Stepwise edits to a nanobody against a DUF2293 protein

Target, a bacterial DUF2293 domain-containing protein: MSAQKSPLTFTPGPNPTSVRAADGRVLTIPEGWELLPPGDAGLTRRVKLAGDHWVVQEKQGRRVFSRGVWTSAATIARIRAELEAERSTEQYAKRKESDANRRDRVQAEYVDDFFGAVLSFLAFHPAHAELADRLARAVADHATPVGSGTVARTKRIPVEQRAEAAVIAWMRHQTTAYDSMPIPRVKGKRREVRRQLAQRSQELLARYRREQSTPEACPLKKALAIDDRPGGPSDKP

Starting nanobody, numbered sequentially along the chain: DVQLQESGGGLVQAGGSLRLSCAASGSTYPIGNGGWWRQAPGKEREFVARIYRGRPPQLADSVKGRFTISIDSAENTLALQMNRLKPEDTAVYYCFAYRGQEYWGQGTQVTVSS

All structures and binding effects here were model predictions, and experiments might show otherwise.

1. The first step examined N to D at position 33, in CDR1. Predicted binding was greatly diminished. N33 had hydrogen-bonded to the backbone of target D112 and rested against target F115, whereas the variant could not be placed on the target with confidence. Aspartate lacks the amide's hydrogen-bond donor and would bring a negative charge near acidic D112, either of which may have mattered. The starting sequence remained the working design.

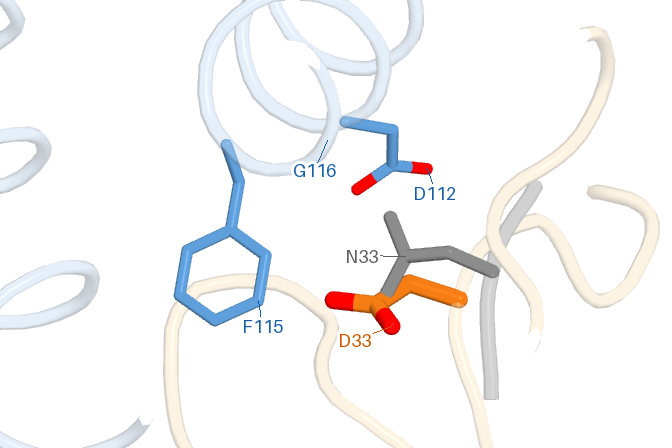
N to D at position 33 near target D112, F115 and G116, with the old side chain gray, the new one orange and target residues blue. These views use one predicted model apiece and draw its polar contacts as dashes; a bond that most other predictions lack is treated as absent in the text.

2. For the nanobody in complex with the target, Y to R at position 52, in CDR2, was computed to be a strongly affinity-reducing edit. Y52 had lain against G116, L119 and S120 on a target helix, and no reliable binding mode emerged with arginine. That uncharged patch probably offered little compensation for stripping water from a charged side chain. The edit was dropped.

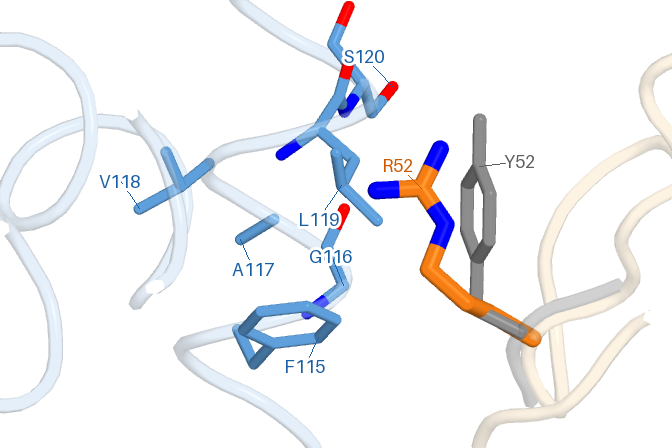
Y to R at position 52, with the variant overlaid on the earlier design's pose beside target F115 through S120.

3. Once Y to R at position 29 was made in CDR1, the binder was predicted to grip the target more loosely than the working design did. Y29 had touched target R105 and A108 and hydrogen-bonded to the R105 backbone. R29 kept the A108 contact and formed a salt bridge with target D112, while binder R99 lost its own bridge to that residue. Binder Y98 gained a hydrogen bond to target D141. The new ion pair thus only replaced an existing one, and a positive charge near target R105 may have been unfavorable. Y29 stayed.

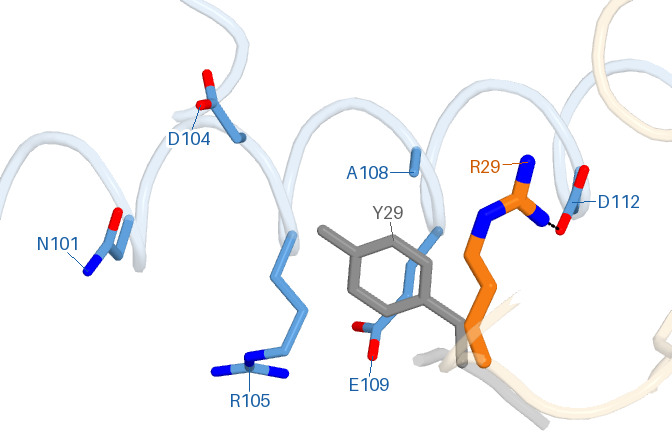
Y to R at position 29, shown with target R105, A108, E109 and D112.

4. Given E to R at position 102, in CDR3, the variant was expected to surpass the working design in binding. E102 had sat close to the like charge of target D133, whereas R102 formed salt bridges with target D133 and D235. Binder Y98 also gained packing and a hydrogen bond with D133, and binder Y94 reached target P233. Binder Y29 and W37 stopped packing against target R105 and A129, respectively. Relief of repulsion at this acidic patch was a likely source of the gain. R102 entered the working design.

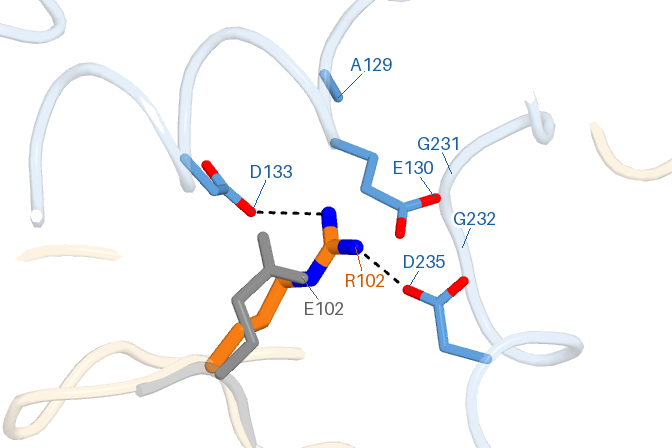
E to R at position 102, with the old binder overlaid on the new pose near target E130, D133 and D235.

5. The prediction for R to L at position 55, in CDR2, was a probable large loss in affinity. R55 had formed salt bridges with target D113 and E160 while lying against target G116 and A117. The leucine variant had no dependable placement. Leucine can offer nonpolar contact but cannot pair with carboxylates, which suggested that those bridges helped anchor the nanobody. R55 was retained.

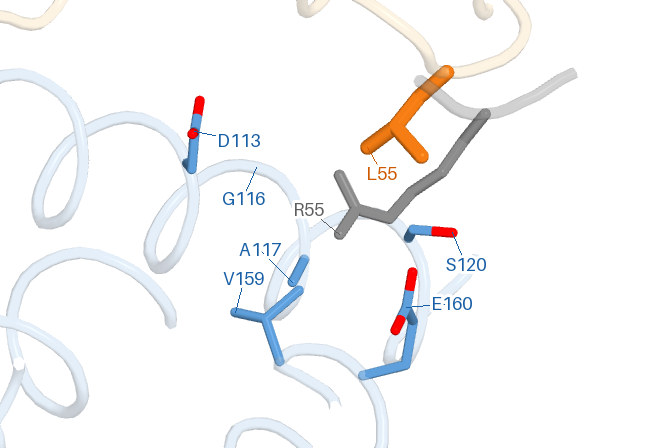
R to L at position 55, shown with target D113, G116, A117 and E160.

6. This step examined Q to L at position 58, in CDR2. Modelled binding was enhanced. Q58 had hydrogen-bonded to the backbone of target F124 in the starting complex, but held no consistent contact in the working design. L58 settled against P126 in the same target loop, plausibly because the proline ring suited a nonpolar neighbor. Binder Y29, Y52 and W104 gained contacts with target R105, F115 and P237, respectively, while binder Y94 lost target P233. L58 was carried forward alongside R102.

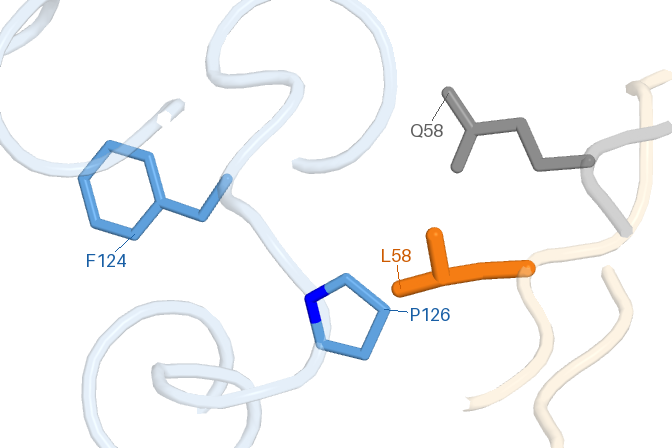
Q to L at position 58, beside target F124 and P126.

7. In the complex, G to A at position 100, in CDR3, was computed to be an affinity-neutral edit. G100 had only grazed target R137, and A100 made no lasting contact. The added methyl group apparently met neither a pocket nor an obstacle. The working design kept glycine.

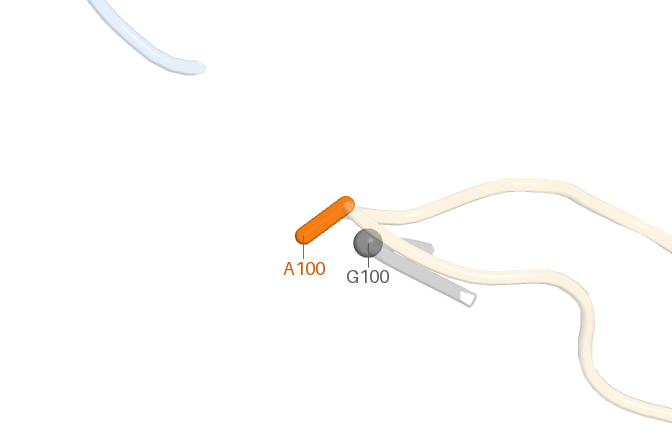
G to A at position 100, with no target residue near enough to be drawn.

8. With R to F made at position 102, the binder was predicted to hold the target about as tightly as the working design did. There, R102 had bridged to target E130, D133 and D235, but had also sat near the like charge of target R137. F102 instead lay against target F115 and D133. Binder W104 gained contact with target G232, but lost its hydrogen bond to target D235 and its contacts with target K236 and P237. Aromatic packing seemed able to stand in for the salt bridges, so the gain in step 4 may have owed much to removing glutamate. R102 stayed.

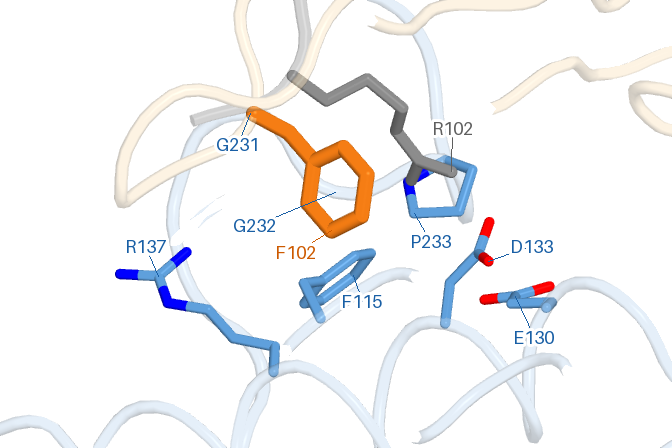
R to F at position 102, among target F115, E130, D133 and R137.

9. Given R to L at position 55 again, now in the design carrying L58, the variant was expected to fall far short of the working design in binding. L55 touched target S120 in place of arginine's bridges to target D113 and E160 and its packing against G116 and A117. The nanobody shifted on the target, and binder R99 lost its bridge to target D112. This supported the inference that R55 helped fix the binding orientation, and the edit was discarded.

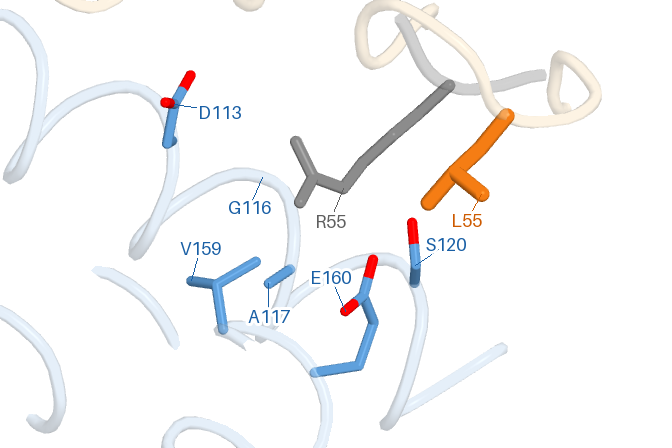
R to L at position 55, shown with target D113, S120, V159 and E160.

10. For G to N at position 100, the prediction was probably no real difference in affinity. Glycine's faint contact with target R137 gave way to an asparagine with no stable partner. As with alanine, the side chain appeared to contribute nothing to the interface, and the working design was unchanged.

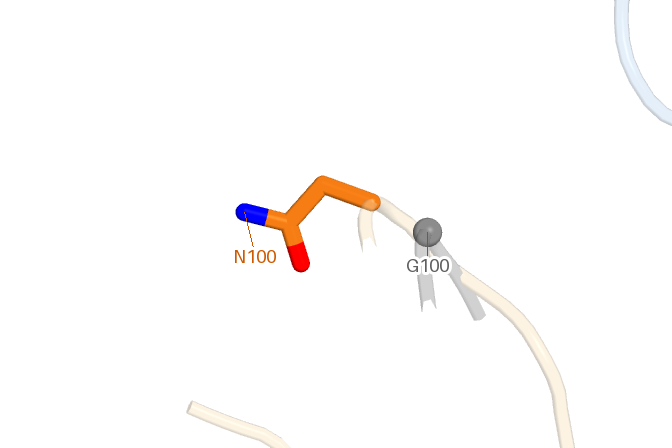
G to N at position 100, with no target residue within drawing range.

11. This step examined Y to D at position 52. Predicted binding was sharply diminished. In the working design Y52 had covered target F115, G116 and L119, of which D52 reached only G116. Binder W37 gained contact with target A129, and binder W104 lost its hydrogen bond to target D235. Aspartate gave up nonpolar contact and put a negative charge near target D112. Together with step 2, this suggested that the site tolerated charge of either sign poorly. The edit was not kept.

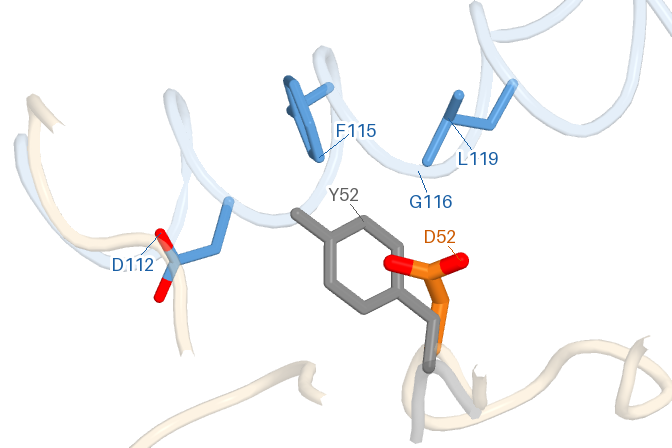
Y to D at position 52, facing target D112, F115, G116 and L119.

12. For the bound nanobody, Y to W at position 29 was modelled as an affinity-neutral edit. Y29 had been resting against target R105 and E109, whereas W29 made no persistent contact, and binder R99 lost its bridge to target D112. The contacts did not explain why these losses cost so little. The same bridge had disappeared in step 3, so its loss alone was unlikely to account for the weaker predicted binding there. Y29 remained.

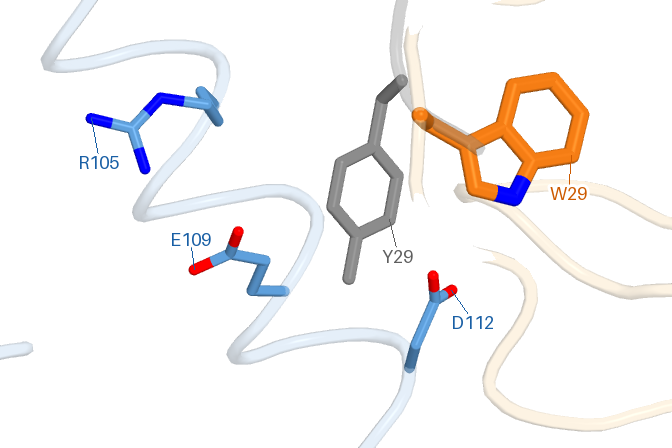
Y to W at position 29, near target R105, E109 and D112.

13. Once Y to L at position 52 was made, the binder was predicted to grip the target more tightly than the working design did. L52 kept tyrosine's contacts with target G116 and L119 but gave up F115. Binder N33 regained a hydrogen bond to the backbone of target D112, and the backbone of binder G100 also bonded to D112. A smaller nonpolar side chain may have preserved the useful packing while letting neighboring loops seat better against the helix. L52 joined the working design.

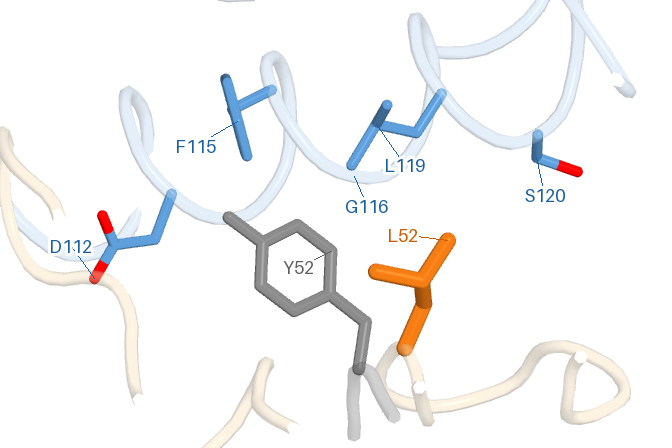
Y to L at position 52, shown with target D112, F115, G116, L119 and S120.

14. Given L to S at position 58, the variant was expected to bind far less well than the working design. L58 had lain against target P126, which the small, polar serine only brushed. Binder W37 gained contact with target A129, evidently without compensating. As in step 6, nonpolar coverage of the proline appeared to matter, and L58 was retained.

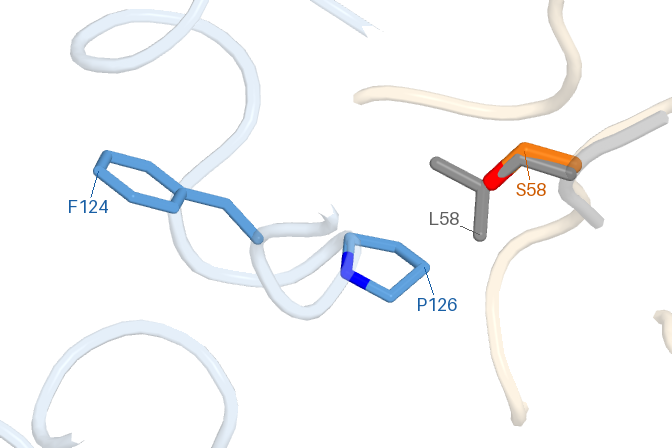
L to S at position 58, beside target F124 and P126.

The best design overall was that of step 13, combining E to R at position 102, Q to L at position 58 and Y to L at position 52. It was predicted to bind far better than the starting nanobody, with moderate confidence in the modelled interface.

Final sequence: DVQLQESGGGLVQAGGSLRLSCAASGSTYPIGNGGWWRQAPGKEREFVARILRGRPPLLADSVKGRFTISIDSAENTLALQMNRLKPEDTAVYYCFAYRGQRYWGQGTQVTVSS

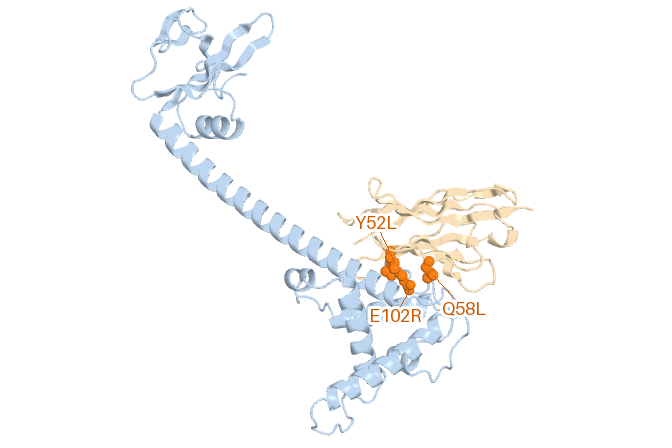
The whole final complex, with the target pale blue, the binder pale orange and the side chains that differ from the start as orange spheres.

Against this target, the predictions favored nonpolar side chains on the uncharged patches and no like charge beside the acidic ones. They preferred leucine at binder position 52, against target G116 and L119, and leucine at 58, against target P126. Arginine at 55 appeared to anchor the binder through target D113 and E160. At 102, arginine bridging target E130, D133 and D235 did better than glutamate, and phenylalanine did about as well as arginine. Asparagine at 33 supplied a hydrogen bond to the backbone of target D112.

Binder Y98 and the framework residues W37, R45, F47, Y94 and W104 also lined the interface, although no edit tested them. Position 100 accepted alanine or asparagine, and position 29 tryptophan, without predicted benefit. The predictions argued against acidic residues at 33 or 102, either charge at 52, arginine at 29, leucine in place of arginine at 55, and polar serine or glutamine at 58.